# Fitting a nanobody to Drosophila GH25086

How can a binder cover oily side chains while satisfying the charges around them? This site on Drosophila GH25086 poses that problem, with leucines and a valine on a helix set among acidic, basic and polar residues.

Target: MRTTRNYCNDKKLKNLVTFPEITIGQGKLKYIIAKVFVHDESEQSKIVIRGVPRVKYHFDVYDQLQKEASAQDLCTECLGGGQMVHDNDKKYIKIYGRLQRLGKADHLETREILRANSQYAAYNIDAESIGMDI

Starting nanobody: QVQLVESGGGLVQPGGSLRLSCAASGITINNGFVGWYRQAPGKQRELVARSLRTPSTKYADSVKGRFTISRDNDKSTVYLQMNSLKPEDTAVYYCNIIGPVLSTGSVEESWGQGTQVTVSS

The two are predicted to dock like this:
Amino acid sequence: MRTTRNYCNDKKLKNLVTFPEITIGQGKLKYIIAKVFVHDESEQSKIVIRGVPRVKYHFDVYDQLQKEASAQDLCTECLGGGQMVHDNDKKYIKIYGRLQRLGKADHLETREILRANSQYAAYNIDAESIGMDI
Amino acid sequence: QVQLVESGGGLVQPGGSLRLSCAASGITINNGFVGWYRQAPGKQRELVARSLRTPSTKYADSVKGRFTISRDNDKSTVYLQMNSLKPEDTAVYYCNIIGPVLSTGSVEESWGQGTQVTVSS
């Protein structure tokens, strides 16, 4: 049982509000989708997207997210990952592939999160449906 | 210049329903936490419901299944639907928002003045 929180103006809640929802590089990326939350308050969370070029493993992307979140006293849970192409010049994003070890990303969910962000609202975003592909 | 104005409180019989509204100005609710707290006489203020964006919603155990928090971002308004009200729900209910203040862009916590809810036969 958790104690009643006395920190409604808690720095951790403000940190979660300001924590970047989307940080993706240019070109071919390994991407993850993850939950960021206040430790011991997992219902107080945000879904985030990170995409990084030229990393060896998807876990490297998640490790970078974990460091970013830890610096703000926030916890993470990886929800999945895949591949992304981000072409800012063409206003185009492609989301595809599957990643079994970190969970399956729902690329349609990732697309809708991107579309809701003002930076990407005018982008052409192609997302593969993750169906029965094994 | 942040102003949060609650409405919709009043007197209701046990088992009844009320819908509280909180109109926000000067602060953005889109990417912020919105919430409701309550304070009964002689008791500490307690969290009733808080939401960041769906599905991130927390309810006090005593109200789960009976109360529903929601928001209308276009109207800058936060709601609390209260069903199956009990005498124990009697309290002053306060709207709370943690979000960017429009004049500064800084994330701040803001409170309303409260609205009385009384559940009595």

All structures and effects here come from computational prediction, not measurement. Numbering is sequential along each chain. Substitutions are always in the binder, and each mutant is built on and compared with the best design so far, the incumbent.

## 1. Pro100Arg

Problem: Pro100 in CDR3 has no steady target contact. Is Pro100Arg expected to enhance or reduce affinity?

Solution: It is expected to enhance it, and becomes the incumbent. Arg100 only grazes target Thr18, too little to explain the gain.

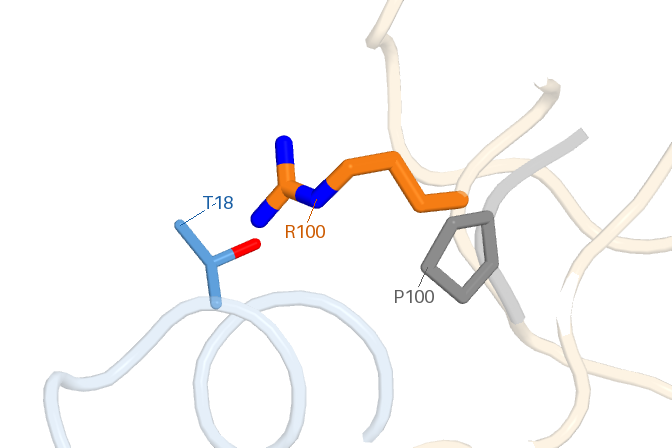
Pro100Arg near target Thr18, with the old side chain gray, the new one orange and target residues blue. In every panel, a dashed line is a polar contact in that particular model; a bond that most other predictions lack is treated as absent in the text.

## 2. Ser56Tyr/Val107Gln

Problem: Ser56 in CDR2 hydrogen-bonds to the target backbone at Glu43 and Ser45, while Val107 in CDR3 packs against target Lys14 and Val17. Does this pair tighten or loosen the modelled complex?

Solution: It loosens it greatly, leaving no reliable pose. Tyrosine may crowd the target loop, or glutamine may spoil a nonpolar contact.

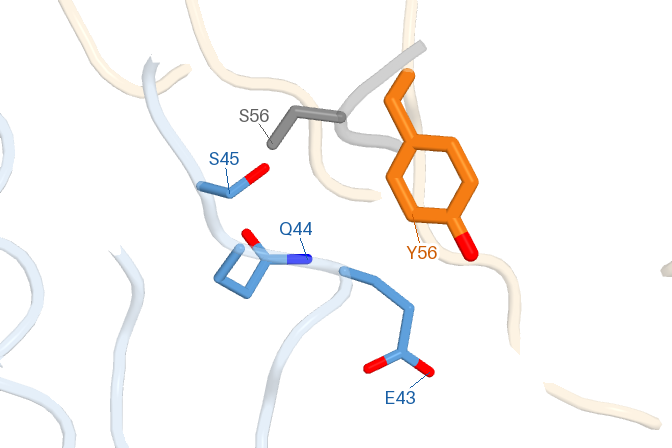
Ser56Tyr laid onto the earlier pose, beside target Glu43, Gln44 and Ser45.

## 3. Pro55Thr/Glu109Ser

Problem: Pro55 in CDR2 makes no lasting contact, and Glu109 in CDR3 lies near target Asp10. Does the mutant gain or lose predicted affinity?

Solution: It gains, and both substitutions are kept. Ser109 hydrogen-bonds to Asp10, plausibly relieving repulsion between acids, though Thr55, still without steady contact, may contribute. Binder Arg50 gains a salt bridge to target Glu41, and Ser56 loses its bond to target Glu43.

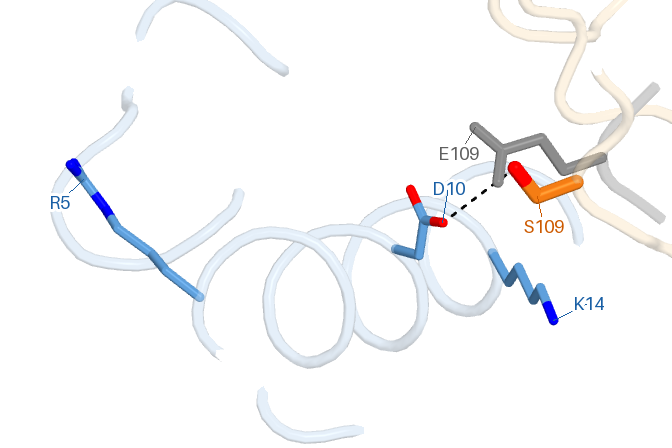
Glu109Ser with target Arg5, Asp10 and Lys14.

## 4. Glu108Gln

Problem: Glu108 in CDR3 forms a salt bridge with target Lys14. How would Glu108Gln change predicted engagement?

Solution: It leaves engagement about unchanged, so the incumbent stays. Gln108 hardly reaches Lys14, suggesting that the bridge adds little, perhaps because water competes for both charges.

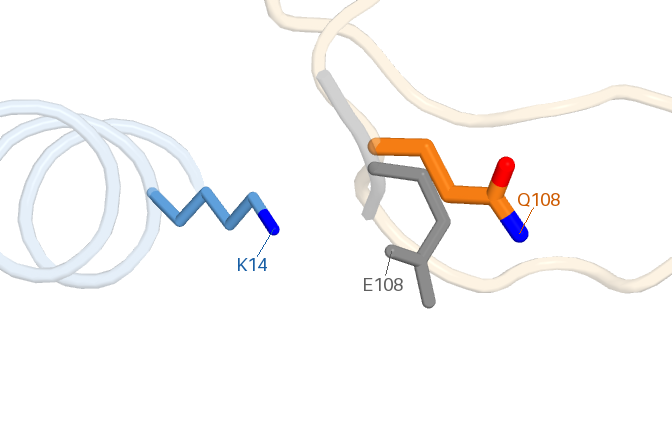
Glu108Gln beside target Lys14.

## 5. Leu52Phe/Arg53Lys

Problem: In CDR2, Leu52 rests against target Leu16 and Lys46, and Arg53 forms a salt bridge with target Glu21. Does this pair improve predicted binding, or is it a liability?

Solution: It is a severe liability, with no dependable pose. Lysine keeps the charge but may lack arginine's reach and hydrogen-bonding geometry; the new ring could also interfere.

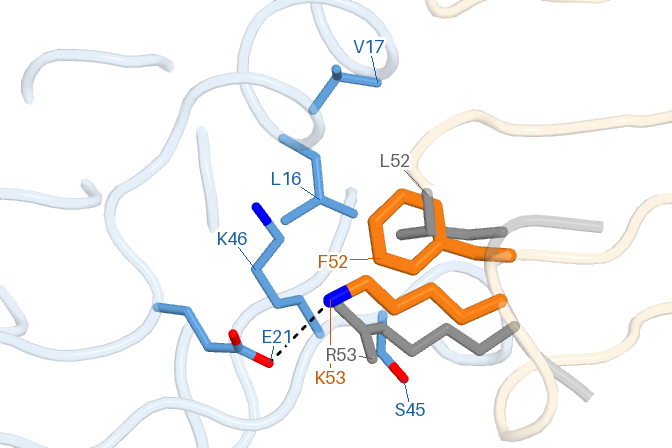
Leu52Phe/Arg53Lys with target Leu16, Val17, Glu21, Ser45 and Lys46.

## 6. Ser103Pro

Problem: Ser103 in CDR3 has no steady target contact. Would Ser103Pro be a stronger or weaker candidate?

Solution: Far weaker, the prediction suggests, and its placement is uncertain. Contacts do not explain this; proline may restrict the loop's shape.

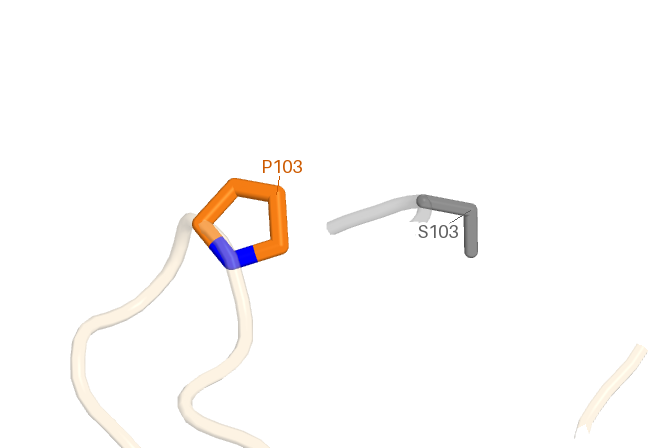
Ser103Pro laid onto the earlier pose, with no target residue close enough to draw.

## 7. Leu52Arg/Thr55Pro/Ser109Asp

Problem: Leu52 touches target Leu16 and Lys46, Thr55 has no stable partner, and Ser109 hydrogen-bonds to target Asp10. Are these substitutions expected to enhance or reduce affinity?

Solution: They are expected to reduce it sharply, and no credible pose emerges. Like charges may meet twice: Arg52 with Lys46, and Asp109 with Asp10.

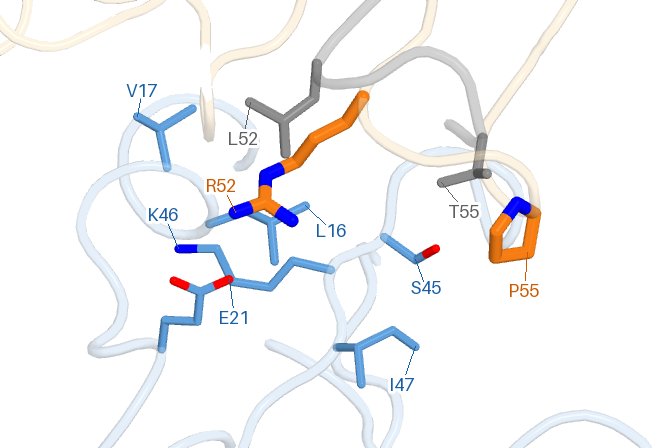
Leu52Arg/Thr55Pro with target Leu16, Val17, Glu21, Ser45, Lys46 and Ile47.

## 8. Asn31Trp/Ser56Tyr

Problem: Asn31 in CDR1 brushes target Val17, and Ser56 bonds to the backbone of target Ser45. Does this pair tighten or loosen the modelled complex?

Solution: It loosens it greatly, without a trustworthy pose. Both Tyr56 mutants fare badly, hinting at crowding there, though neither tests tyrosine alone.

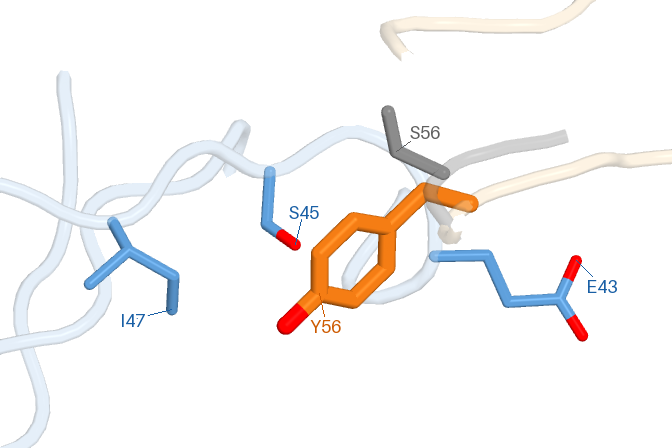
Ser56Tyr with target Glu43, Ser45 and Ile47.

## 9. Arg50Ser/Ser109Arg

Problem: Arg50 in CDR2 packs against target Leu13, pairs with Glu41 and hydrogen-bonds to Gln44. Ser109 bonds to target Asp10. Does the mutant gain or lose predicted affinity?

Solution: It loses heavily. Arg109 forms a salt bridge with Asp10, but Ser50 holds no steady contact. Binder Phe33 leaves target Leu16 and Val17, and binder Val107 also leaves Val17. The new bridge and small gains elsewhere apparently cannot replace Arg50's network.

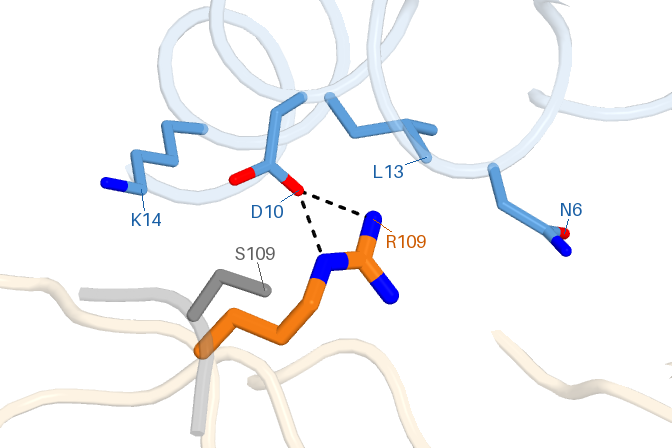
Ser109Arg with target Asn6, Asp10, Leu13 and Lys14.

## 10. Leu52Ile/Ile98Leu

Problem: Leu52 contacts target Leu16 and Lys46, while Ile98 in CDR3 lies against target Leu13 and Lys14. How would these swaps change predicted engagement?

Solution: They weaken it drastically, leaving the pose unresolved. Both preserve size and oiliness, so branching probably matters at one or both positions.

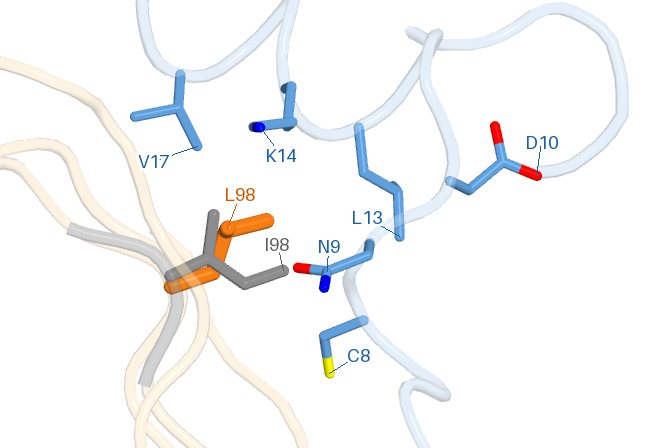
Ile98Leu with target Asp10, Leu13, Lys14, Val17 and neighbors.

## 11. Arg53Ile/Ser109Glu

Problem: Arg53 pairs with target Glu21, and Ser109 bonds to target Asp10. Do these substitutions improve predicted binding, or are they a liability?

Solution: They are a major liability, yielding no reliable pose. Isoleucine cannot form the salt bridge, and glutamate presumably restores the repulsion with Asp10.

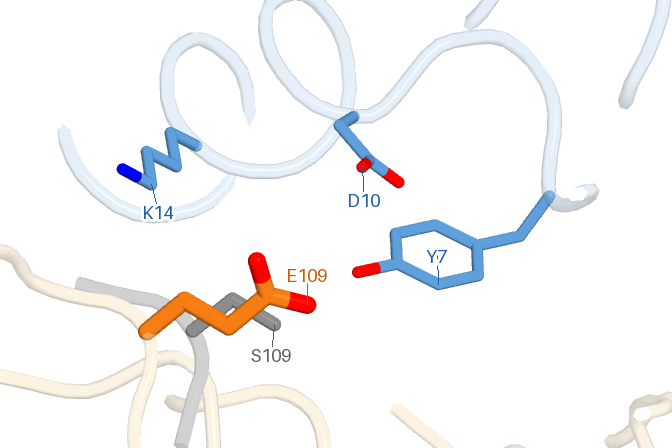
Ser109Glu with target Tyr7, Asp10 and Lys14.

## 12. Ser56Glu/Glu108Thr

Problem: Ser56 bonds to the backbone of target Ser45, and Glu108 pairs with target Lys14. Would this mutant be a stronger or weaker candidate?

Solution: Weaker, by prediction. Glu56 only skims target Glu43 and Ser45, and Thr108 scarcely meets Lys14. Since Gln108 gives up that bridge harmlessly, suspicion falls on Glu56, which loses a hydrogen bond and sits near another acid.

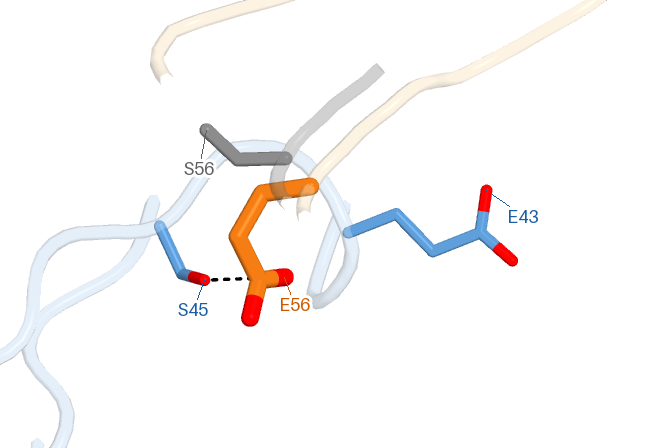
Ser56Glu with target Glu43 and Ser45.

## 13. Phe33Trp

Problem: Phe33 in CDR1 nestles among target Leu13, Leu16, Val17 and Gln44. Is Phe33Trp expected to enhance or reduce affinity?

Solution: It is expected to reduce it. Trp33 keeps those partners and adds a hydrogen bond to Leu13's backbone, so contacts do not explain the loss. The larger ring may fit less comfortably.

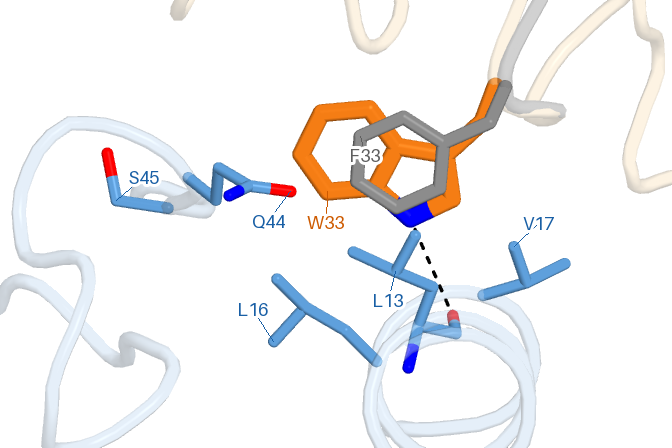
Phe33Trp among target Leu13, Leu16, Val17, Gln44 and Ser45.

## 14. Thr28Asp/Leu52Phe/Thr57Ala

Problem: Thr28 in CDR1 lacks steady contact, Leu52 touches target Leu16 and Lys46, and Thr57 in CDR2 grazes target Glu43 and Gln44. Does this trio tighten or loosen the modelled complex?

Solution: It tightens it, and becomes the incumbent. The pose shifts, and Phe52 adds target Gln44 and Ser45 to leucine's partners. Asp28 has no steady contact, and Ala57 just brushes Gln44. Binder Thr55 now packs against Gln44 and Arg50 gains a backbone hydrogen bond with it, although Ser56 loses its Ser45 bond and Arg53 approaches the like-charged Lys46.

Broader packing may explain the gain, but no substitution is isolated. Phe52's presence here makes Lys53 the likelier culprit in mutant 5.

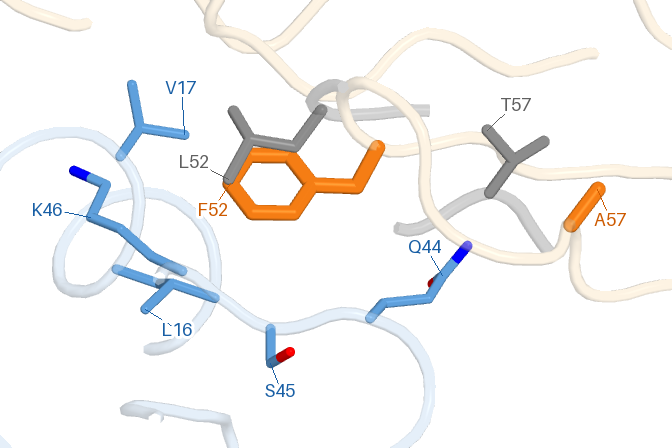
Leu52Phe/Thr57Ala with target Leu16, Val17, Gln44, Ser45 and Lys46.

## 15. Asn31Glu/Arg50Lys/Lys58Trp

Problem: Asn31 grazes target Val17, Arg50 engages target Leu13, Glu41 and Gln44, and Lys58 in CDR2 also forms a salt bridge with Glu41. Does the mutant gain or lose predicted affinity?

Solution: It loses heavily, and the pose moves. Glu31 still grazes Val17, Lys50 merely packs against Gln44, and Trp58 rests on target Glu43. Losing both bridges to Glu41 is a likely cause.

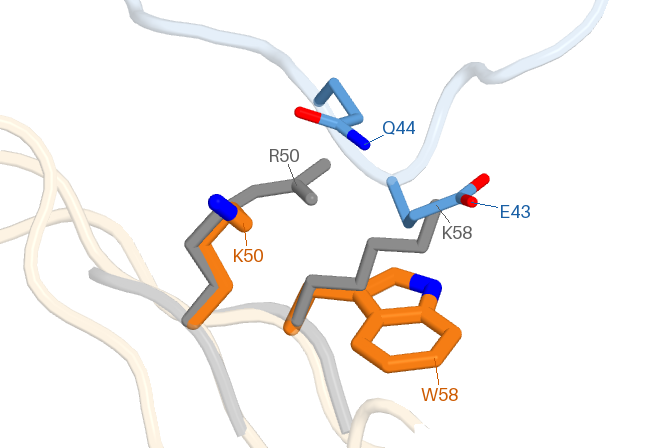
Arg50Lys/Lys58Trp near target Glu43 and Gln44, with the old binder laid onto the new pose.

## What the target wants

The best design is mutant 14, carrying Thr28Asp/Leu52Phe/Pro55Thr/Thr57Ala/Pro100Arg/Glu109Ser. It is predicted to bind far better than the start, with a confidently modelled interface.

Final nanobody: QVQLVESGGGLVQPGGSLRLSCAASGIDINNGFVGWYRQAPGKQRELVARSFRTTSAKYADSVKGRFTISRDNDKSTVYLQMNSLKPEDTAVYYCNIIGRVLSTGSVESSWGQGTQVTVSS

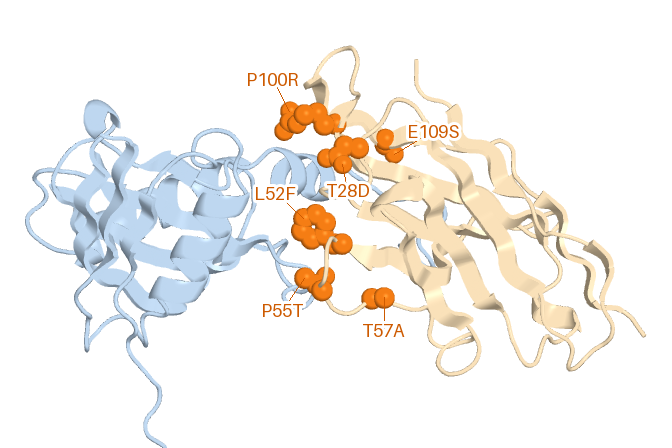
The final complex, target pale blue and binder pale orange, with side chains that differ from the start as orange spheres.

The predictions favor well-fitted nonpolar side chains against the target helix around Leu13 and Val17: binder Phe33, Phe52, Ile98 and Val107. Around them, they favor Arg50 and Lys58 for target Glu41, Arg53 for target Glu21, a small Ser56 beside target Gln44, and neutral Ser109 for target Asp10. Position 108 tolerates glutamine.

They disfavor tryptophan at 33 and proline at 103. On evidence from combined substitutions, they also discourage bulky or acidic residues at 56, acids at 109, and replacing Arg50 or Arg53, even with lysine.